# Nanobody substitutions against a DUF5678 domain-containing protein

Target, a DUF5678 domain-containing protein from unclassified Candidatus Bathyarchaeota: METEMVRSLARDSKWLTENYEKIQNSGNKVVVIKNEEVILETEDYEEMLALLEERNEDPAFLVIEVVPPKDAAFIL

Starting nanobody, numbered sequentially rather than by an antibody scheme: QVQLVESGGGLVQPGGSLRLSCAASGFTIENARINWYRQVPGQGLEWVTSIIAGDYTIYADSVKGRFTVSRDNPKSTVSLQMNSLKPEDTGVYYCMALIFLGGFSLHWGQGTQVTVSS

The two are predicted to dock like this:
């Protein structure tokens, strides 16, 4: 699949992987990535969704992940 | 191994309903972003809906109010209830997961055909 949407998700997923520890150190749990940049960090899903709507961001192009603090469940 | 398998597609008349399922194995779906896309012949892939951590849902404008996505964590499935179907909803529907297994990666199902026709 080569749509711009899929390409953006793949690129930003790779970027999130490469920057994962830095994001974990922020202490926030919910992150939104766009164009290899964290554009939102919140502790609250409701706040994140409200901010995305306010900013008119298109979720189809965004990596939205829960990034738990260090020592969380992602061992593999 | 990670696997996603769609089912529930078929032929339905305009105004009808279908319920698609995306069965997941090889990972825990509870906090994974699960997405639905559709592909109309001769066109690119169109995003339909996503369910994200905390079971929050996001819909494309073209399907809001007609489609509902939900997750059943014990059964490792995500369902897409499609109501008030229109001919323009015809396409191959794919589920996709963005998951962390030593890094974030995209995983796709094989697709299920939905045809809305008189």
């Amino acid at each position: 699949m080569e749509t711009e949407m899929v390409r953006s998700l793949a690129r930003d997923s790779k970027w999130l992987t490469e920057n994962y520890e830095k994001i974990q150190n922020s202490g926030n749990k919910v992150v939104v990535i766009k164009n290899e940049e964290v554009i939102l960090e919140t502790e609250d899903y409701e706040e994140m969704l409200a901010l995305l709507e306010e900013r008119n961001e298109d979720p189809a192009f965004l990596v939205i992940e829960v990034v738990p603090p260090k020592d969380a469940a992602f061992i593999l | 191994q990670v696997q996603l398998v769609e089912s529930g597609g078929g032929l339905v008349q305009p105004g009808g309903s279908l319920r698609l399922s995306c069965a997941a194995s090889g990972f825990t779906i509870e906090n994974a972003r699960i997405n639905w896309y559709r592909q109309v012949p001769g066109q690119g892939l169109e995003w339909v809906t996503s369910i994200i951590a905390g079971d929050y849902t996001i819909y494309a404008d073209s399907v809001k109010g007609r489609f509902t996505v939900s997750r059943d964590n014990p059964k490792s499935t995500v369902s897409l209830q499609m109501n008030s179907l229109k001919p323009e909803d015809t396409g191959v529907y794919y589920c996709m997961a963005l998951i962390f297994l030593g890094g974030f990666s995209l995983h796709w199902g094989q697709g299920t055909q939905v045809t809305v026709s008189s």

All structures and binding effects here are computed, not measured, however plausible they seem.

## Step 1: leucine 106 to tryptophan

Is this CDR3 substitution predicted to be affinity-enhancing, affinity-reducing or affinity-neutral?

Result: Affinity-reducing, in the model. Leu106 packs against the target's helical Leu9 and Ala10, whereas the tryptophan variant cannot be placed reliably. Its double ring may be too bulky. The starting design remains the baseline, the best design so far.

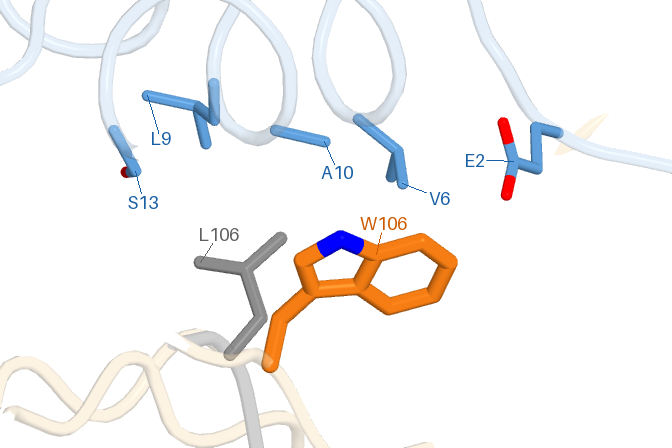
Leucine 106 (gray) to tryptophan (orange), with the target's Val6, Leu9 and Ala10 (blue). The close-ups each come from a single predicted structure, whose polar contacts are dashed; only those that persist from model to model count as bonds in the text.

## Step 2: glycine 103 to isoleucine

Judge this CDR3 variant: does predicted binding drop?

Result: No, it holds steady. Gly103 only grazes the target's Thr17, so there may be little to lose, though the variant's placement is uncertain. Glycine stays.

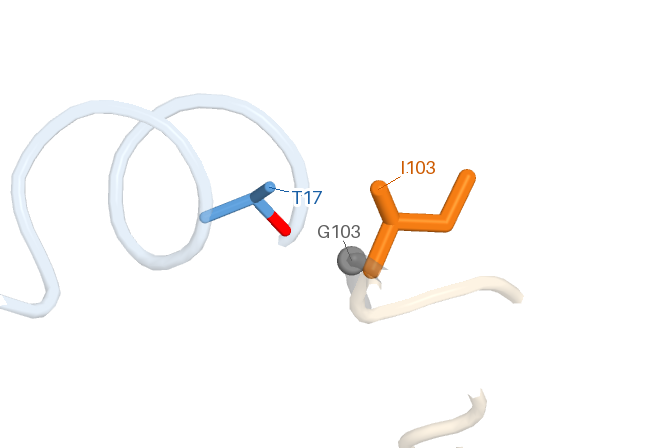
Glycine 103 to isoleucine, with the target's Thr17.

## Step 3: methionine 96 to tryptophan, leucine 106 to valine

How would these CDR3 substitutions change the modelled interaction?

Result: They would weaken it. Met96 brushes the target's Leu9, while Leu106 rests on Leu9 and Ala10. No dependable binding mode emerges for the variant. Tryptophan may crowd the helix or valine fall short of it, but their effects cannot be separated. Neither is kept.

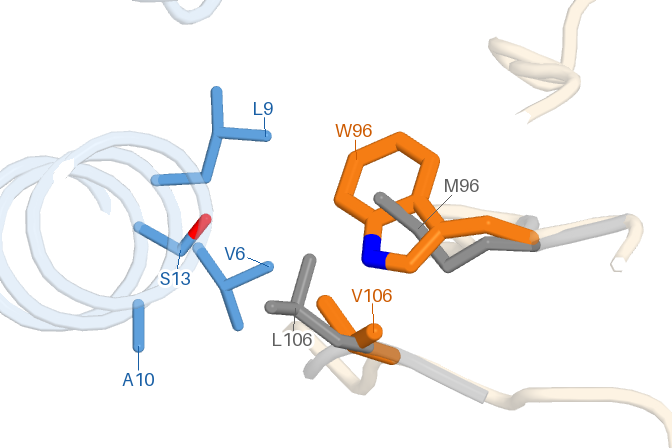
Methionine 96 to tryptophan and leucine 106 to valine, overlaid on the earlier pose with the target's Leu9 and Ala10.

## Step 4: phenylalanine 104 to leucine

Is this CDR3 substitution expected to enhance or reduce affinity?

Result: It is expected to reduce it. Phe104 lies against the target's Ser13, Leu16, Tyr20 and Glu65, and its backbone hydrogen-bonds to Thr17. The variant's pose is unresolved, but leucine probably covers this broad patch less well than a flat ring. Phenylalanine stays.

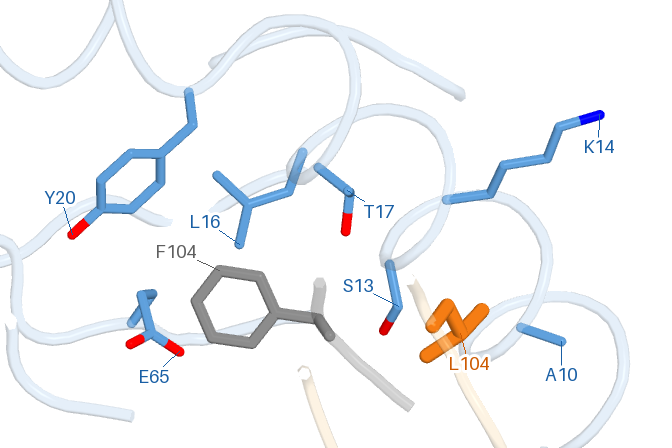
Phenylalanine 104 to leucine, with the target's Ser13, Leu16, Thr17, Tyr20 and Glu65.

## Step 5: isoleucine 52 to lysine

How does this CDR2 substitution alter predicted recognition of the target?

Result: Recognition worsens. Ile52 lightly touches the target's Met48, Leu49 and Ile64, and the lysine variant has no trustworthy pose. A charge is probably costly among these nonpolar side chains. The baseline stands.

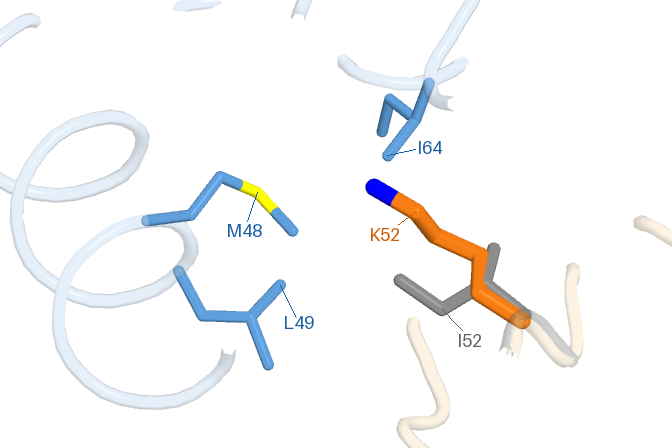
Isoleucine 52 to lysine, overlaid on the earlier pose with the target's Met48, Leu49 and Ile64.

## Step 6: tyrosine 56 to histidine

Categorise this CDR2 substitution: is its predicted effect enhancing, reducing or neutral?

Result: Affinity-neutral. Tyr56 meets the target's Tyr45 and Leu49, while the smaller histidine ring retains only Tyr45. The Leu49 contact therefore seems dispensable here. With no gain, tyrosine stays.

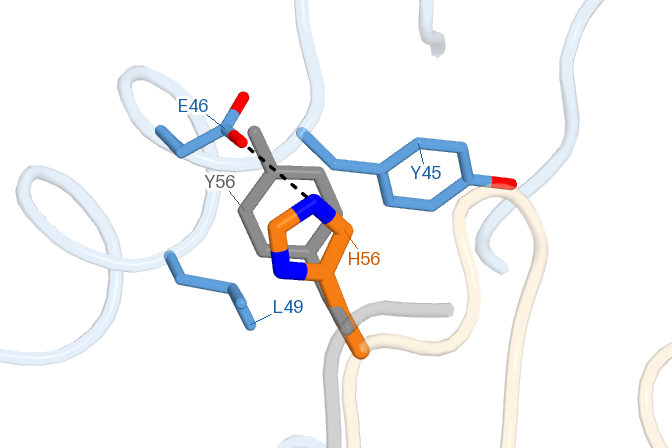
Tyrosine 56 to histidine, with the target's Tyr45, Glu46 and Leu49.

## Step 7: isoleucine 58 to asparagine

Judge this CDR2 variant: does modelled binding fall?

Result: Yes, it falls. Ile58 sits against the target's Leu49 and Pro59, and the variant's position is in doubt. A polar amide is likely a poor partner for these hydrocarbon surfaces. Asparagine is discarded.

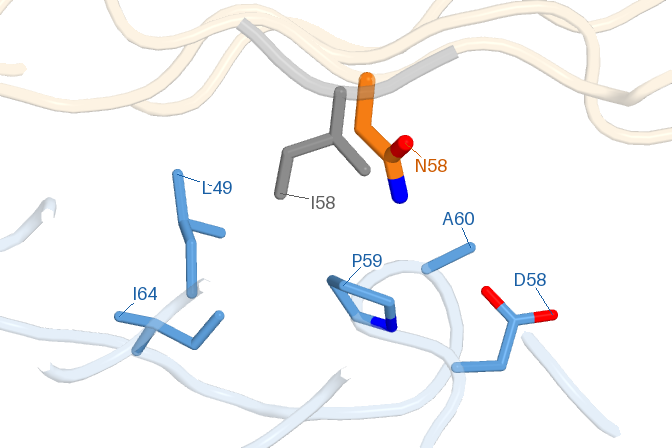
Isoleucine 58 to asparagine, with the target's Leu49, Pro59 and Ile64.

## Step 8: phenylalanine 100 to alanine

How would this CDR3 substitution change the predicted interaction?

Result: It would weaken it. Phe100 hardly reaches the target's Leu76, and the alanine variant yields no reliable complex. So faint a contact does not explain the loss. The baseline is unchanged.

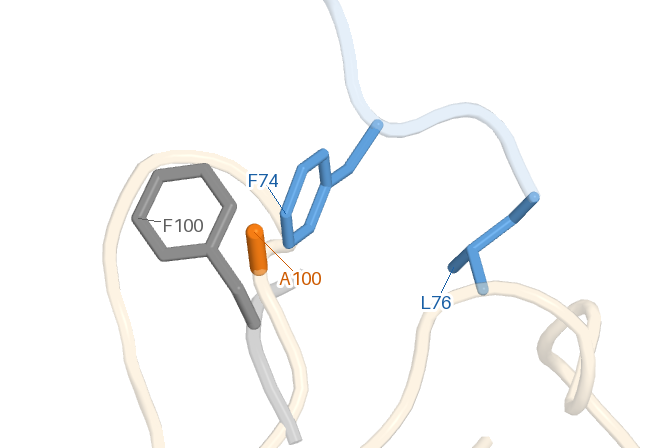
Phenylalanine 100 to alanine, with the target's Phe74 and Leu76.

## Step 9: arginine 33 to glutamine

Is this CDR1 substitution expected to be affinity-enhancing or affinity-reducing?

Result: It is expected to be enhancing. Arg33 hydrogen-bonds to the target's backbone at Pro59 and Leu62. Glutamine instead bonds to the backbone of Ile64, in a strand, and the binder's Ile52 now packs against Ile64. The shorter, neutral amide may let the surfaces fit more closely. This variant becomes the baseline.

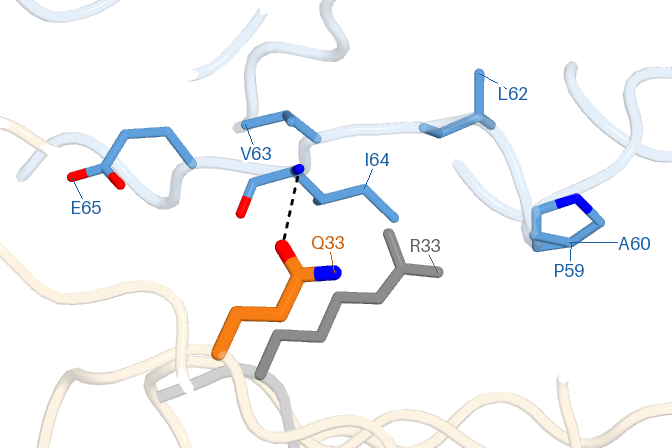
Arginine 33 to glutamine, with the target's Pro59, Leu62 and Ile64.

## Step 10: isoleucine 58 to phenylalanine, phenylalanine 100 to arginine

How do these substitutions, in CDR2 and CDR3, alter modelled recognition?

Result: Recognition improves greatly. In the baseline, Ile58 packs only against the target's Pro59, whereas phenylalanine spans Leu49, Leu52, Pro59 and Ile64, apparently filling a hydrophobic patch. Phe100 has no lasting contact, but arginine lies against the target's Tyr20 and hydrogen-bonds to it. The binder's Ala53 also gains a backbone hydrogen bond to the target's Tyr45. Either substitution could contribute, and both enter the baseline.

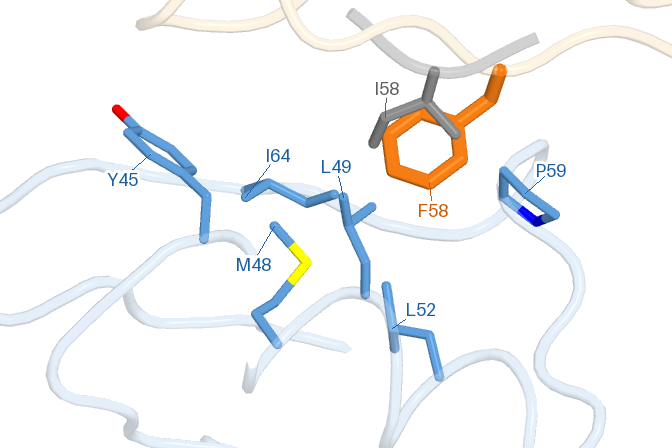
Isoleucine 58 to phenylalanine, with the target's Leu49, Leu52, Pro59 and Ile64.

## Step 11: isoleucine 52 to arginine, phenylalanine 104 to tyrosine

Categorise this CDR2 and CDR3 pair: does it enhance, reduce or preserve predicted affinity?

Result: It sharply reduces it. Ile52 contacts the target's Tyr45 and Ile64, and Phe104 still occupies the patch around Leu16 and Tyr20. The variant cannot be positioned with confidence. Arginine may repeat lysine's charge problem, or tyrosine's hydroxyl may not fit. Both are dropped.

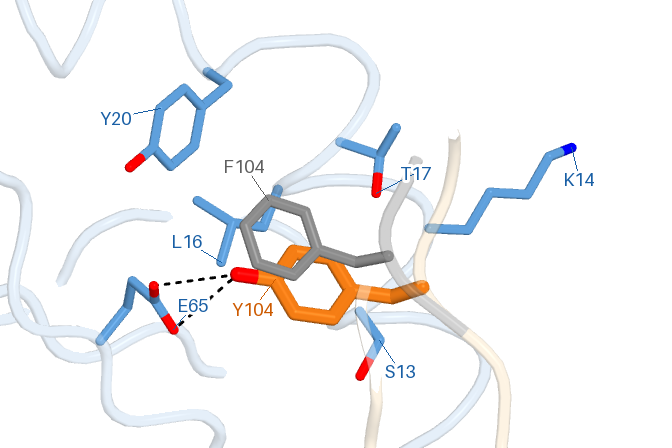
Phenylalanine 104 to tyrosine, with the target's Ser13, Leu16, Tyr20 and Glu65.

## Step 12: leucine 98 to isoleucine

Judge this CDR3 variant: does computed binding drop?

Result: No, it climbs. Leu98 packs against the target's Val63, while isoleucine merely skims Ser13 and Val63, so local contacts do not explain the gain. The binder's framework residues Leu45 and Trp108 pick up contacts with the target's Met1, perhaps through a small shift in seating. Ile98 joins the baseline.

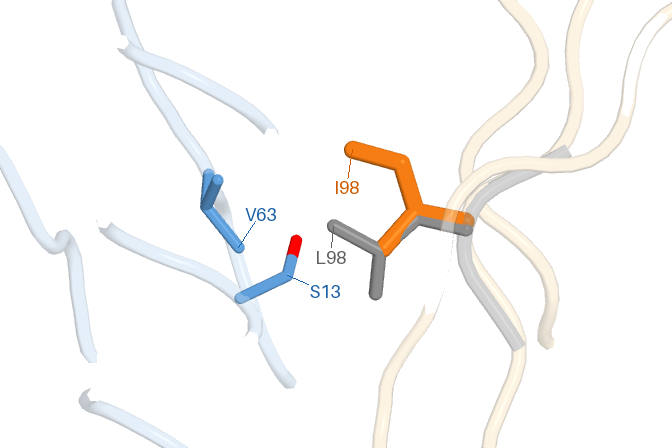
Leucine 98 to isoleucine, with the target's Ser13 and Val63.

## Step 13: glutamine 33 to methionine

How would this CDR1 substitution change the modelled interaction?

Result: It would weaken it greatly. Gln33 now hydrogen-bonds to the target's backbone at both Leu62 and Ile64. Methionine is similar in length but lacks the amide, which probably explains the loss, although the variant's pose is uncertain. Glutamine stays.

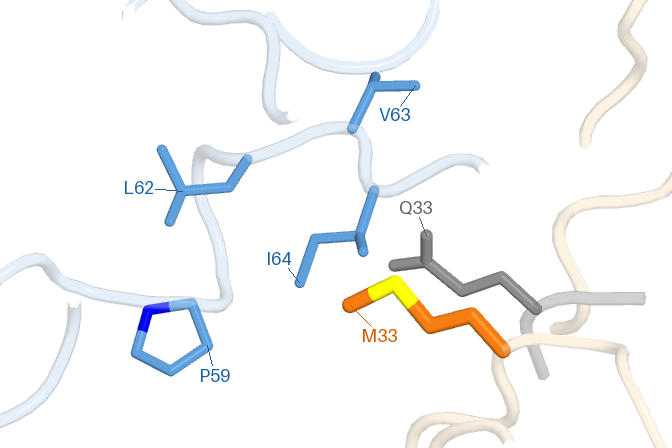
Glutamine 33 to methionine, with the target's Leu62 and Ile64.

## Step 14: leucine 101 to isoleucine

Is this CDR3 substitution expected to raise or lower affinity?

Result: It is expected to do neither. Neither side chain touches the target consistently, so moving the branch point likely matters little. The baseline keeps leucine.

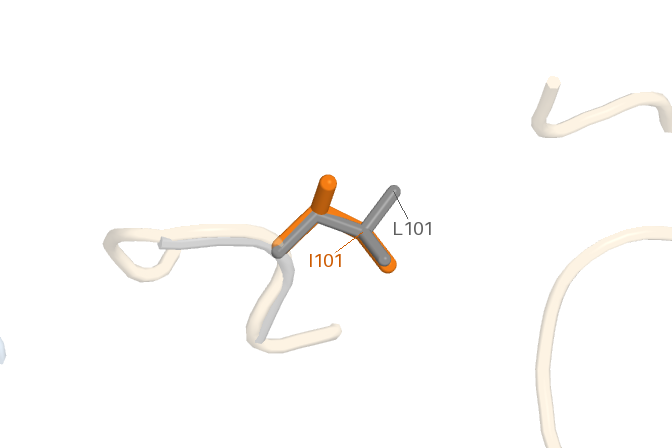
Leucine 101 to isoleucine, with no target residue close enough to draw.

## Step 15: aspartate 55 to glycine

How does this CDR2 substitution alter predicted recognition?

Result: Recognition is essentially unchanged. Aspartate has no stable partner on the target, nor does glycine, so the charge appears unimportant. The substitution is not carried forward.

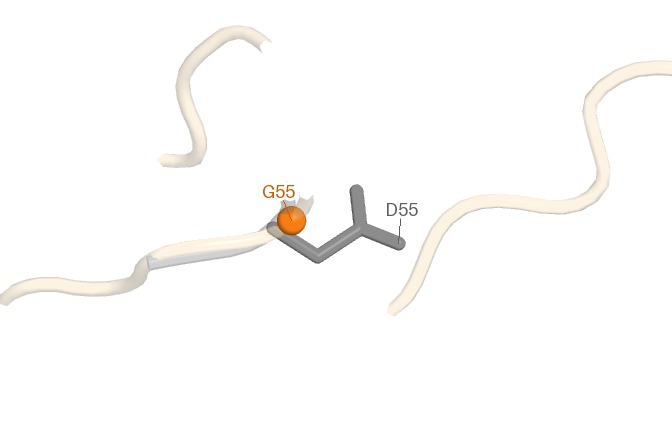
Aspartate 55 to glycine, with no target residue near enough to show.

## Step 16: isoleucine 52 to tryptophan, arginine 100 to lysine

Categorise this CDR2 and CDR3 pair: is it predicted to be enhancing, reducing or neutral?

Result: Strongly affinity-reducing. Ile52 touches the target's Tyr45 and Ile64, whereas tryptophan reaches Met48, Leu52, Pro59 and Ile64. Lysine, like arginine, rests on the target's Tyr20.

Elsewhere, the binder's Tyr37 gains contact with the target's Val6, but Phe58 loses Leu52 and Ile64, and Tyr56 loses a hydrogen bond to Glu46. Tryptophan seems to compete with Phe58 for the same patch, though lysine may share responsibility. Neither is kept.

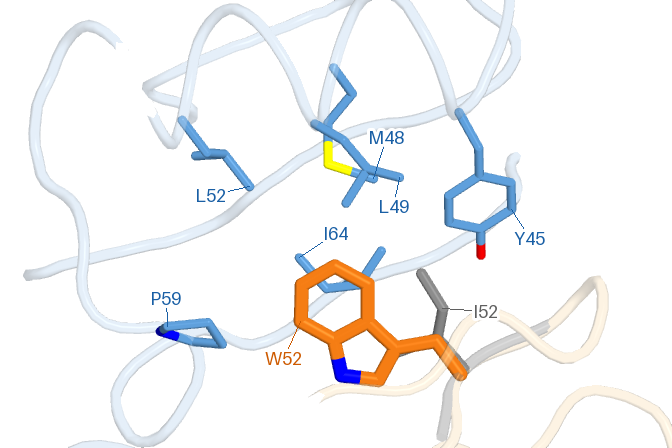
Isoleucine 52 to tryptophan, with the target's Met48, Leu52, Pro59 and Ile64.

## Step 17: phenylalanine 58 to threonine

Judge this CDR2 variant: does predicted binding decline?

Result: Yes, it declines. Threonine keeps the target's Pro59 but gives up Leu49, Leu52 and Ile64. It appears too small and polar to cover the patch. Phenylalanine stays.

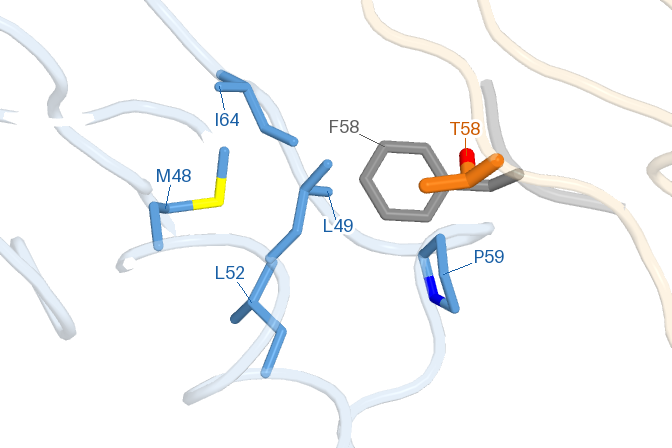
Phenylalanine 58 to threonine, with the target's Leu49, Leu52, Pro59 and Ile64.

## Step 18: phenylalanine 58 to aspartate

How would this CDR2 substitution change the computed interaction?

Result: It would weaken it severely, and the variant has no convincing pose. Aspartate removes the ring and probably brings a charge against the target's Leu49, Leu52, Pro59 and Ile64, which cannot compensate for it. The baseline stands.

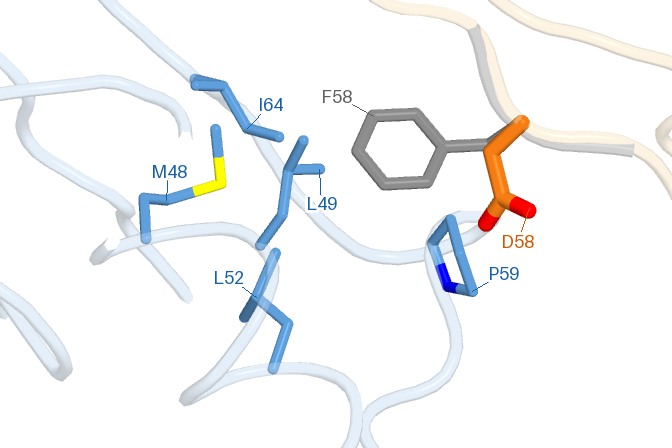
Phenylalanine 58 to aspartate, overlaid on the earlier pose with the target's Leu49, Leu52, Pro59 and Ile64.

## The final design

The best design comes from step 12 and carries Gln33, Phe58, Ile98 and Arg100. It is predicted to bind far better than the start, with moderate confidence in the modelled interface.

Final sequence: QVQLVESGGGLVQPGGSLRLSCAASGFTIENAQINWYRQVPGQGLEWVTSIIAGDYTFYADSVKGRFTVSRDNPKSTVSLQMNSLKPEDTGVYYCMAIIRLGGFSLHWGQGTQVTVSS

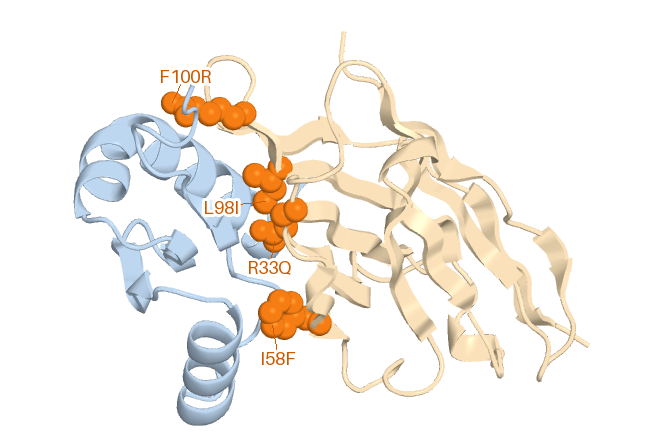
The final complex, with the target pale blue, the binder pale orange and the substituted side chains as orange spheres.

## What this target wants from a binder

The predictions favor a large hydrophobic ring at binder position 58, covering the target's Leu49, Leu52, Pro59 and Ile64, with the more compact Ile52 alongside. At position 33 they favor glutamine, hydrogen-bonded to the target's backbone.

In CDR3, they favor Phe104 near the target's Leu16 and Tyr20, Leu106 against Leu9 and Ala10, and isoleucine over leucine at 98. Arg100 contacts the target's Tyr20, but its benefit is never isolated. The binder's Ala53 and Tyr56 engage the target's Tyr45, while framework residues Tyr37, Leu45, Trp47, Tyr94 and Trp108 cover the target's N-terminal region.

The predictions disfavor small polar or charged residues at 58, charge and possibly extra bulk at 52, methionine at 33, alanine at 100, leucine at 104 and tryptophan at 106. The substitutions tried at 55, 56, 101 and 103 make little predicted difference.